# Designing an antibody Fv against a Gordonia DUF1963 protein

The target was a DUF1963 domain-containing protein from unclassified Gordonia.

Target sequence: MTQPQRGNVRVHFTKAEMEEGLLETGHPYPDVIWKVEGGVLFMRFASSNQGENSWDYIFSPSKWAWIETE

Starting Fv, numbered sequentially along each chain: VH: QVQLVQSGGGLVQPGGSLRVSCAASGFTFSRHTMDWVRQAPGKGFEWVGRSKSKADGYTTEYAASVRGRFTISRHTSEDLLYLELNTVKTEDTAVYFCAREPPSPSIVPDRDGLFDIWGQGTMVTVSS VL: DIQMTQSPSSVSASVGDRVIITCRASQGISRELAWYQQKPGRAPRLLIYDAIFLKSGVPSRFSGRGSGTEFTLTINSLQPEDFATYYCQQYYSYPGTFGGGTKVEIK

Predicted starting complex, target first:
């Protein structure tokens, strides 16, 4: 079971998503709690007053390519 | 360059009909849900309806205020979106905008109904 | 339908001023809120999506905050080109609904 991490995350989406989507490549998500589980990227803002199993963003494996963390 | 260029519109009498058109360029038209949104003179915006993407069978949905009177369709080989206004009323007087919904990379949130690109607007005046 | 209430309906401001516009939703909409700018006779322009993210090409003097039911658009150091009407819009549930607008005009 993957333990969530905390930090700034920059998400790089797949080429098809970048070319026609709203989001630019390397889209920044500051100060998030995040994990990757089964190829799915989960993120929540650390400032969100939510439970540990509540996520602000869930990205499917086919839509995101890689992330940068700090 | 991504753009939506509108045409048609004008003056129509109550009970009449007209068609407004929206030409898409610079993106894959079939992959996007396309919407019509209207703005009455001096007023805010009201969603009119949408044509979903090819993956969703281009199915259409309408606001209650226009359901049964308006029809949204596409000319898919020419990347055209249409709004046919039938049985028009004076309260249909507005600037009509076509708008593109971006695809959403996320399961959460699903960005249904966000508009990232708008056409320039087409004035429809319903007056006797 | 989710009702969106904007305030103020108008504001008179000078170049360089900080302007804050508020949008309230009749129920929780998470962060699924957009801000649009519209100049007279023009199409709306998307400024901010998901409450807080600037669309590409939007100046950094624009910022958004909020989640749930209460949201703000801030213009830091108002510029001449920022005199326009601003609208919020929820896309949490169909039909997507808009606030009544806030006109920002020169003092």
């Amino acid at each position: 079971m993957t333990q969530p991490q905390r930090g700034n995350v920059r998400v790089h989406f797949t080429k098809a998503e970048m070319e026609e989507g709203l989001l630019e490549t390397g889209h920044p998500y500051p100060d998030v709690i995040w994990k990757v589980e089964g190829g799915v990227l989960f993120m929540r803002f650390a400032s969100s007053n939510q439970g540990e199993n509540s996520w602000d963003y869930i990205f499917s494996p086919s839509k995101w390519a890689w992330i940068e963390t700090e | 360059q991504v753009q939506l260029v509108q045409s048609g519109g004008g003056l129509v009498q109550p009970g009449g009909s007209l068609r407004v058109s929206c030409a898409a360029s610079g993106f894959t038209f079939s992959r996007h849900t396309m919407d019509w949104v209207r703005q009455a003179p001096g007023k805010g915006f009201e969603w009119v309806g949408r044509s979903k993407s090819k993956a969703d069978g281009y199915t259409t949905e309408y606001a209650a205020s226009v359901r049964g009177r308006f029809t949204i369709s596409r000319h898919t080989s020419e990347d055209l979106l249409y709004l046919e206004l039938n049985t028009v009323k004076t309260e249909d007087t507005a600037v009509y905008f076509c708008a593109r919904e971006p695809p959403s990379p996320s399961i959460v949130p699903d960005r249904d109904g966000l508009f990232d690109i708008w056409g320039q607007g087409t004035m429809v005046t319903v007056s006797s | 339908d989710i009702q969106m209430t904007q305030s103020p309906s108008s504001v008179s401001a000078s170049v360089g001023d900080r302007v804050i516009i508020t949008c309230r939703a009749s129920q929780g909409i998470s962060r699924e809120l957009a801000w649009y700018q519209q100049k007279p006779g023009r199409a709306p322009r998307l400024l901010i999506y998901d409450a807080i993210f600037l669309k590409s090409g939007v100046p950094s003097r624009f910022s958004g905050r909020g989640s749930g039911t209460e949201f703000t658009l801030t213009i830091n150091s108002l510029q001449p080109e920022d005199f326009a009407t601003y609208y919020c819009q929820q896309y949490y549930s169909y039909p997507g609904t808009f606030g009544g607008g806030t006109k920002v005009e020169i003092k």

All structures and binding outcomes here come from computation rather than experiment.

## CDR-H3 and the light-chain loops

With heavy-chain R100L/P105G/L114Y, the Fv was predicted to bind far less strongly. P105 had nestled against target F13, L23, F59 and K63, whereas R100 and L114 only grazed the target. No reliable pose emerged. Glycine would remove both the packing and the rigidity of proline, though the three effects could not be separated.

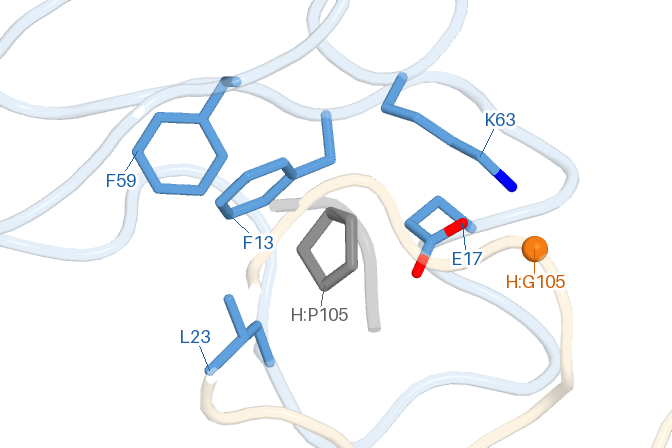
Heavy-chain P105G, overlaid on the earlier pose near target F13, L23, F59 and K63, with the old side chain gray, the new orange and the target blue. These views use one predicted model apiece and draw its polar contacts as dashes; a bond that most other predictions lack is treated as absent in the text.

The predicted verdict on heavy-chain R111N with light-chain R31S/I52R was much weaker binding. Light-chain R31 had formed a salt bridge to target D56 and a hydrogen bond to S48, and with I52 it had covered target F45. Heavy-chain R111 had hardly made contact. The complex could not be modelled confidently, perhaps because a short serine and a charged arginine covered that aromatic ring poorly.

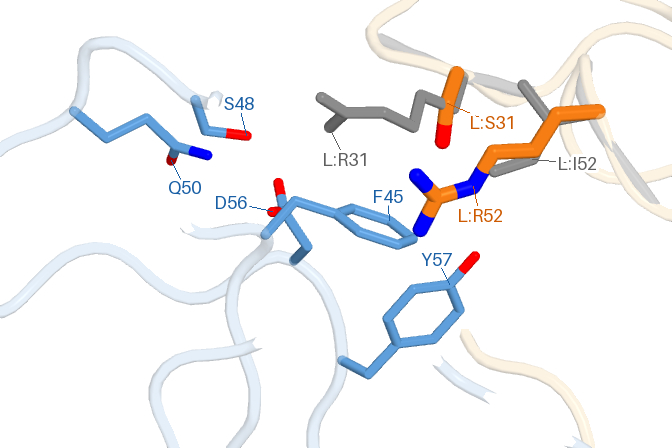
Light-chain R31S/I52R, overlaid on the earlier pose near target F45, S48 and D56.

Heavy-chain P109S/R111Y with light-chain L54P likely meant better binding. Y111 packed against target L22, where arginine had only brushed L23, plausibly a better match for this hydrophobic loop. S109 kept the contact with target Y57, and light-chain position 54 stayed off the interface. Nearby, heavy-chain S106 gained a hydrogen bond to the target I58 backbone as heavy-chain V108 lost one. This variant became the running best.

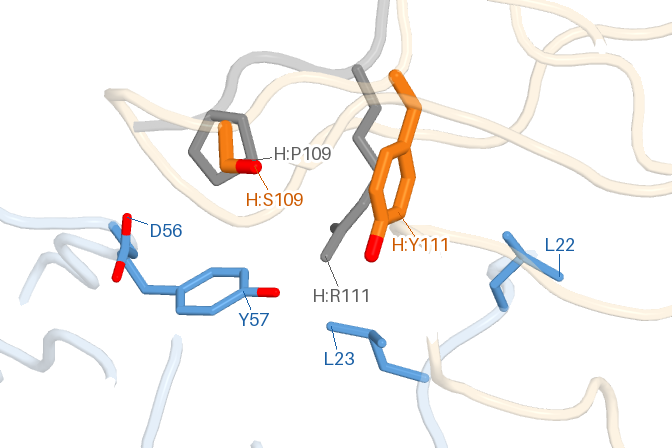
Heavy-chain P109S/R111Y beside target L22, L23, D56 and Y57.

## Contacts around target E20, L22 and F45

Combining heavy-chain F27L with light-chain S30L/Y49Q hurt predicted binding severely. F27 had rested on target E20, while Y49 had packed against target L22 and L23 and hydrogen-bonded to H27. S30 had no stable contact. No dependable pose was found, possibly reflecting the loss of two interface rings.

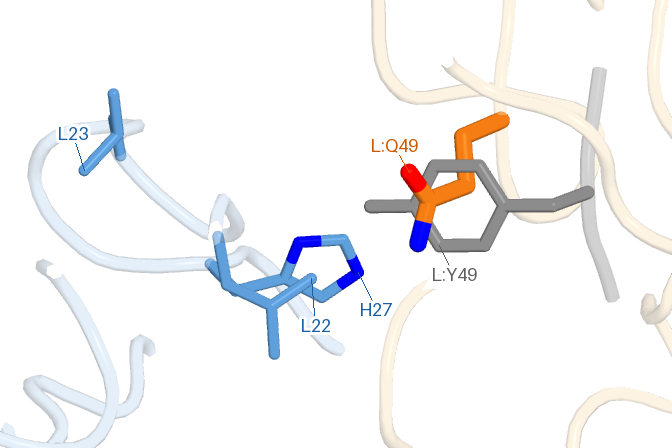
Light-chain Y49Q beside target L22, L23 and H27.

If tested, heavy-chain F27Y/P105I with light-chain D50S would be expected to trail the running best. Y27 lost the contact with target E20, and S50 lost aspartate's hydrogen bond to target Y57. I105 still packed on target L23 and F59, exchanging E17 for F13. The salt bridge from light-chain R31 also disappeared, so lost polar contacts may explain the decline.

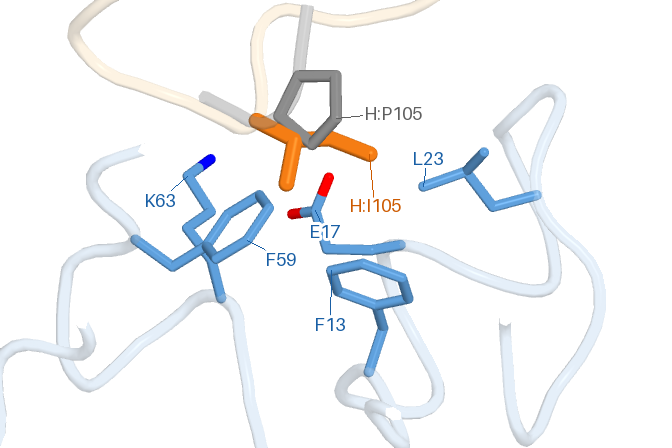
Heavy-chain P105I among target F13, E17, L23 and F59.

In the model, heavy-chain R100S with light-chain F53P moved binding downward. Serine gave up arginine's hydrogen bond to the target E20 backbone. P53 still met target Y29 and F45 but not H27, suggesting that the larger phenylalanine spanned this aromatic patch better.

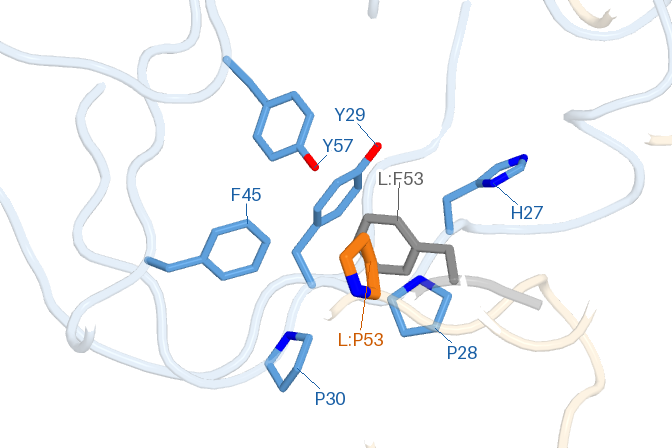
Light-chain F53P facing target H27, Y29 and F45.

## CDR-L1 and nearby loops

Given light-chain S30N/R31F, the Fv was predicted to bind more strongly. F31 gave up arginine's salt bridge and hydrogen bond but packed against target F45, D56 and Y57, while N30 merely brushed target Q50. Light-chain F53 also reached target P30. Aromatic packing may have outweighed an exposed charge pair, although neither change was tried alone. Both were carried forward.

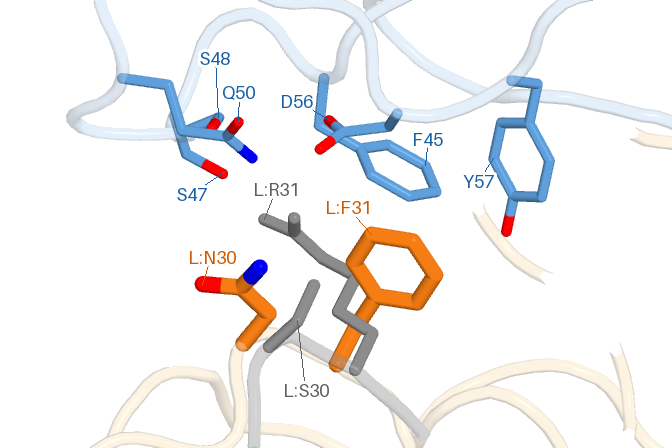
Light-chain S30N/R31F near target F45, Q50, D56 and Y57.

The computed verdict on heavy-chain D110P with light-chain E32Q/Y92N was improved binding. None of these positions held a stable target contact before or after, and heavy-chain P105 lost its packing on target F13, so contacts did not explain the gain. Stiffening CDR-H3 or removing two negative charges facing an acidic target may have helped. This became the running best.

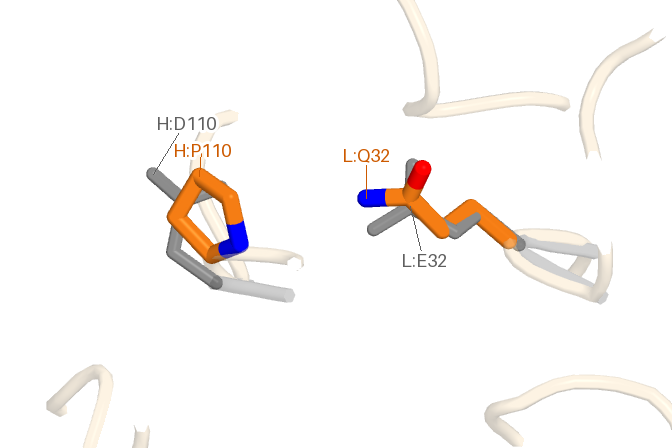
Heavy-chain D110P and light-chain E32Q, with no target residue close enough to draw.

## The target L22 loop

Heavy-chain R100L/I107L/Y111V likely meant far worse binding. L107 preserved the packing and backbone hydrogen bond with target I58, and L100 lost only a glancing contact with target E20. V111, however, no longer reached target L22, and light-chain L46, Y49 and S56 each lost a contact along the same loop. The smaller valine may have loosened the grip there.

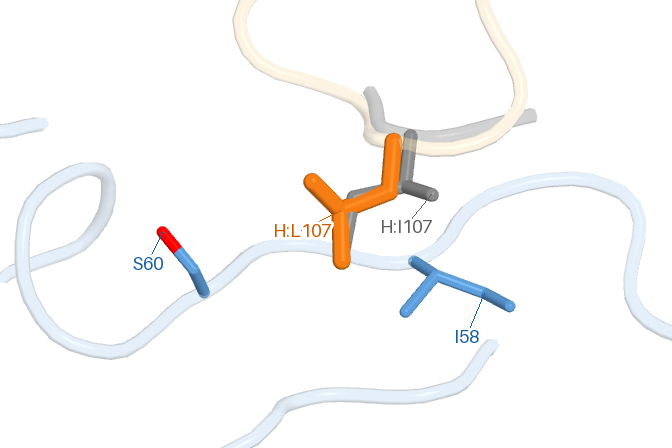
Heavy-chain I107L beside target I58 and S60.

Heavy-chain R31E/P105I with light-chain Y49L sharply impaired modelled binding. Heavy-chain R31 had lain near target E19 and E20, where a glutamate could be repelled. E31 made no lasting contact, and heavy-chain F27 and T28 both lost hold of target E20. I105 met target F13 and F59 but left E17 and L23. L49 retained the leucine packing but could not hydrogen-bond to target H27.

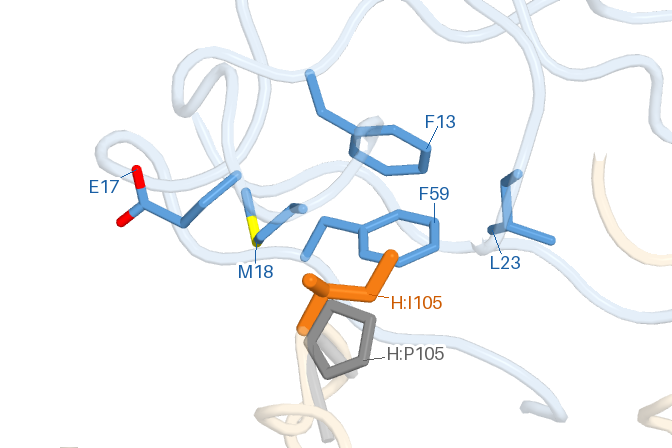
Heavy-chain P105I near target F13, E17, L23 and F59.

In a test, heavy-chain P103K with light-chain Y49L would be expected to fall far behind the running best. P103 had sat snugly on target E20 and G21, whereas lysine only skimmed that region despite its complementary charge. L49 kept target L22 but lost L23 and H27. Light-chain L46 and K55 also came away from target L22.

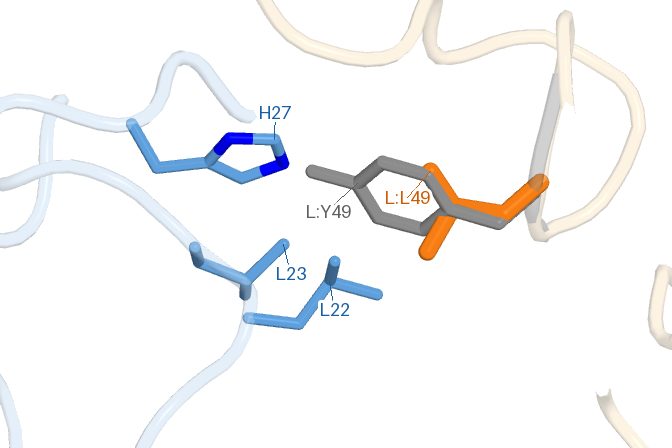
Light-chain Y49L against target L22, L23 and H27.

According to the model, heavy-chain P103N with light-chain Y49Q/K55A sent binding steeply downward. N103 made only fleeting contacts, Q49 retained only target L22, and A55 lost lysine's packing on that leucine. The flexible polar residues apparently could not reproduce the fit of the proline and tyrosine rings.

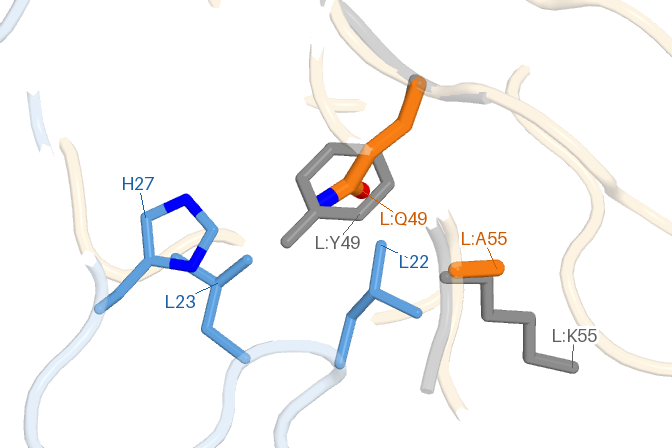
Light-chain Y49Q/K55A near target L22, L23 and H27.

## The target D56–F59 strand

With heavy-chain R31K/S106P and light-chain D50E, predicted binding was far weaker. K31 gained a salt bridge to target E19, and E50 kept the hydrogen bond to target Y57. P106 still packed on target Y57 and F59 but lost the hydrogen bond to the I58 backbone. Proline has neither a hydroxyl nor an amide hydrogen to donate, which may have mattered more than the new charge pair.

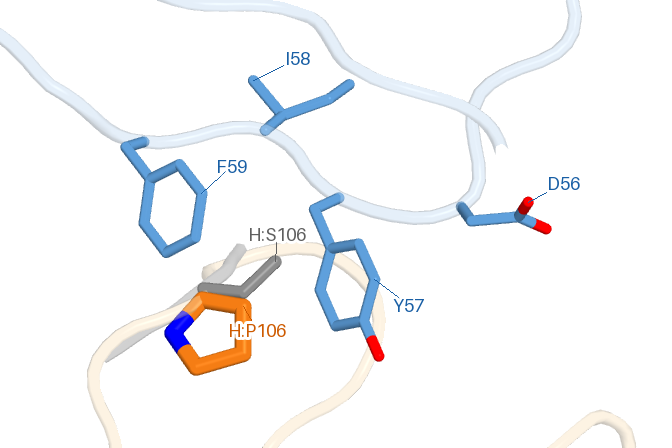
Heavy-chain S106P along target Y57, I58 and F59.

The predicted verdict on heavy-chain I107D with light-chain Y49D was a large loss of binding. D107 retained the packing and backbone pairing with target I58, while D49 kept target L22 but lost L23 and H27. Both changes placed a carboxylate against a hydrophobic side chain, probably at a cost in desolvation.

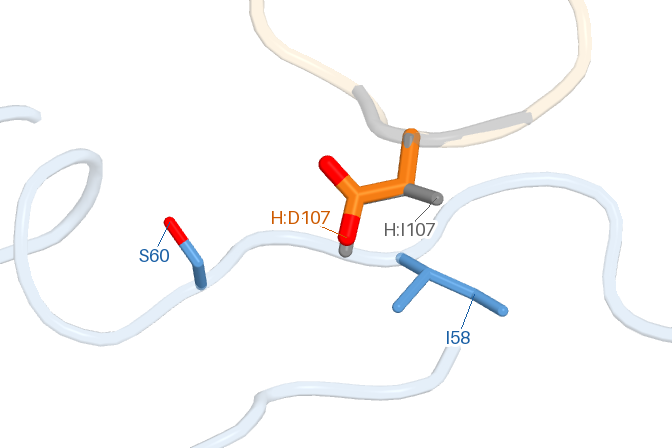
Heavy-chain I107D beside target I58 and S60.

Heavy-chain S104F/S109R likely meant worse binding. F104 grazed target E17 just as serine had. R109 exchanged the hydrogen bond that serine now made to the target D56 backbone for packing and a salt bridge with D56, plus a hydrogen bond to target Q50. Light-chain I52 lost target P30, but the contacts offered no clear explanation.

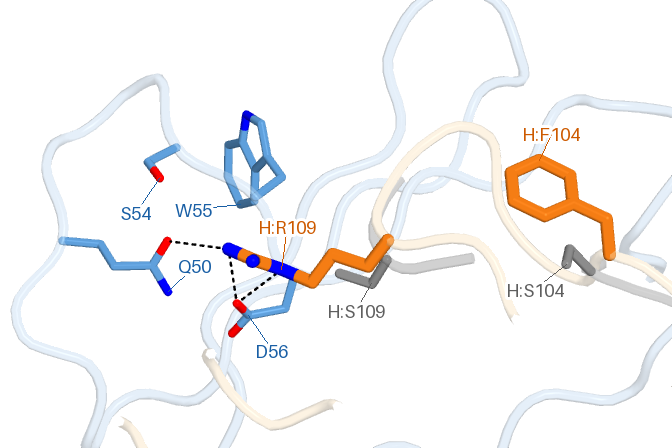
Heavy-chain S104F/S109R with target Q50, W55 and D56.

Heavy-chain S106T/L114R with light-chain F31V hurt predicted binding greatly. T106 kept the hydrogen bond to target I58, but both it and V31 lost their packing on target Y57. R114 lost leucine's faint contact with target L22, and heavy-chain F27, T28 and H32 each lost a contact with target E20. Weakening at both sites may have contributed.

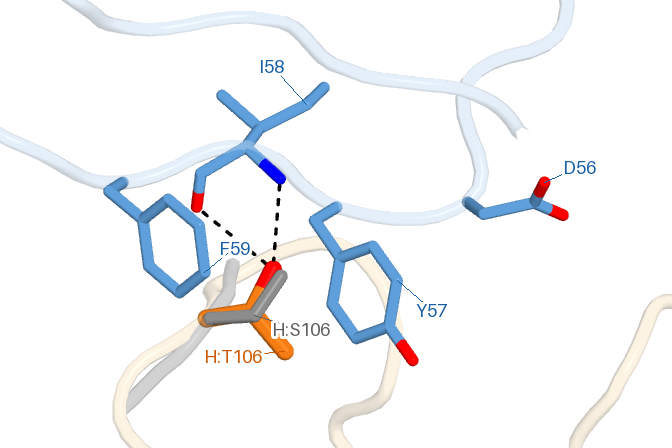
Heavy-chain S106T along target Y57, I58 and F59.

## What the target wants from a binder

The best design combined heavy-chain P109S/D110P/R111Y with light-chain S30N/R31F/E32Q/L54P/Y92N. It had a confidently modelled interface and was predicted to bind far better than the starting Fv.

Final sequence: VH: QVQLVQSGGGLVQPGGSLRVSCAASGFTFSRHTMDWVRQAPGKGFEWVGRSKSKADGYTTEYAASVRGRFTISRHTSEDLLYLELNTVKTEDTAVYFCAREPPSPSIVSPYDGLFDIWGQGTMVTVSS VL: DIQMTQSPSSVSASVGDRVIITCRASQGINFQLAWYQQKPGRAPRLLIYDAIFPKSGVPSRFSGRGSGTEFTLTINSLQPEDFATYYCQQYNSYPGTFGGGTKVEIK

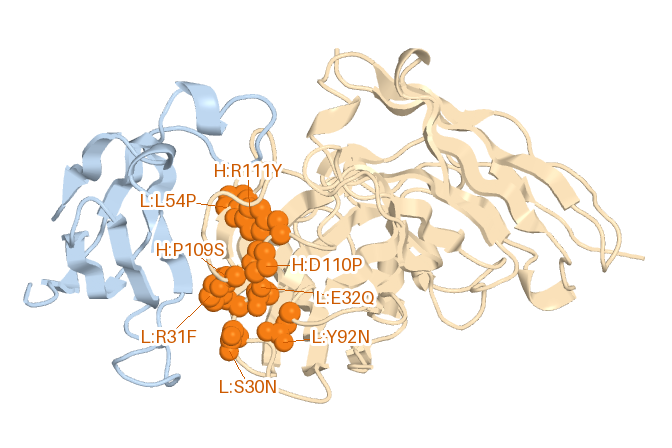
The final complex, with the target pale blue, the Fv pale orange and side chains that differ from the start as orange spheres.

Because changes always came in groups, preferences at single positions remain inferences. The predictions favored enclosing target L22 with heavy-chain P102 and Y111 and light-chain L46, Y49 and K55. Tyrosine suited light-chain position 49, offering both leucine packing and a hydrogen bond to target H27, and every variant replacing it fared far worse. Target F45 and its neighbors favored hydrophobic cover from light-chain F31, I52 and F53.

Along the target D56–F59 strand, the models favored small hydrogen-bonding serines at heavy-chain 106 and 109, flanking hydrophobic I107 and V108, with light-chain D50 bonding to target Y57. Compact prolines at heavy-chain 103 and 105 fitted around target G21, L23 and F59. Target E20 was held by the ring of heavy-chain F27 and hydrogen bonds from heavy-chain T28 and H32.

The predictions argued against shrinking the interface aromatics, placing charges on hydrophobic patches, bringing acidic residues near target E19 and E20, or giving up hydrogen bonds to the strand's backbone. Neither variant that added a salt bridge at a changed position improved on the running best.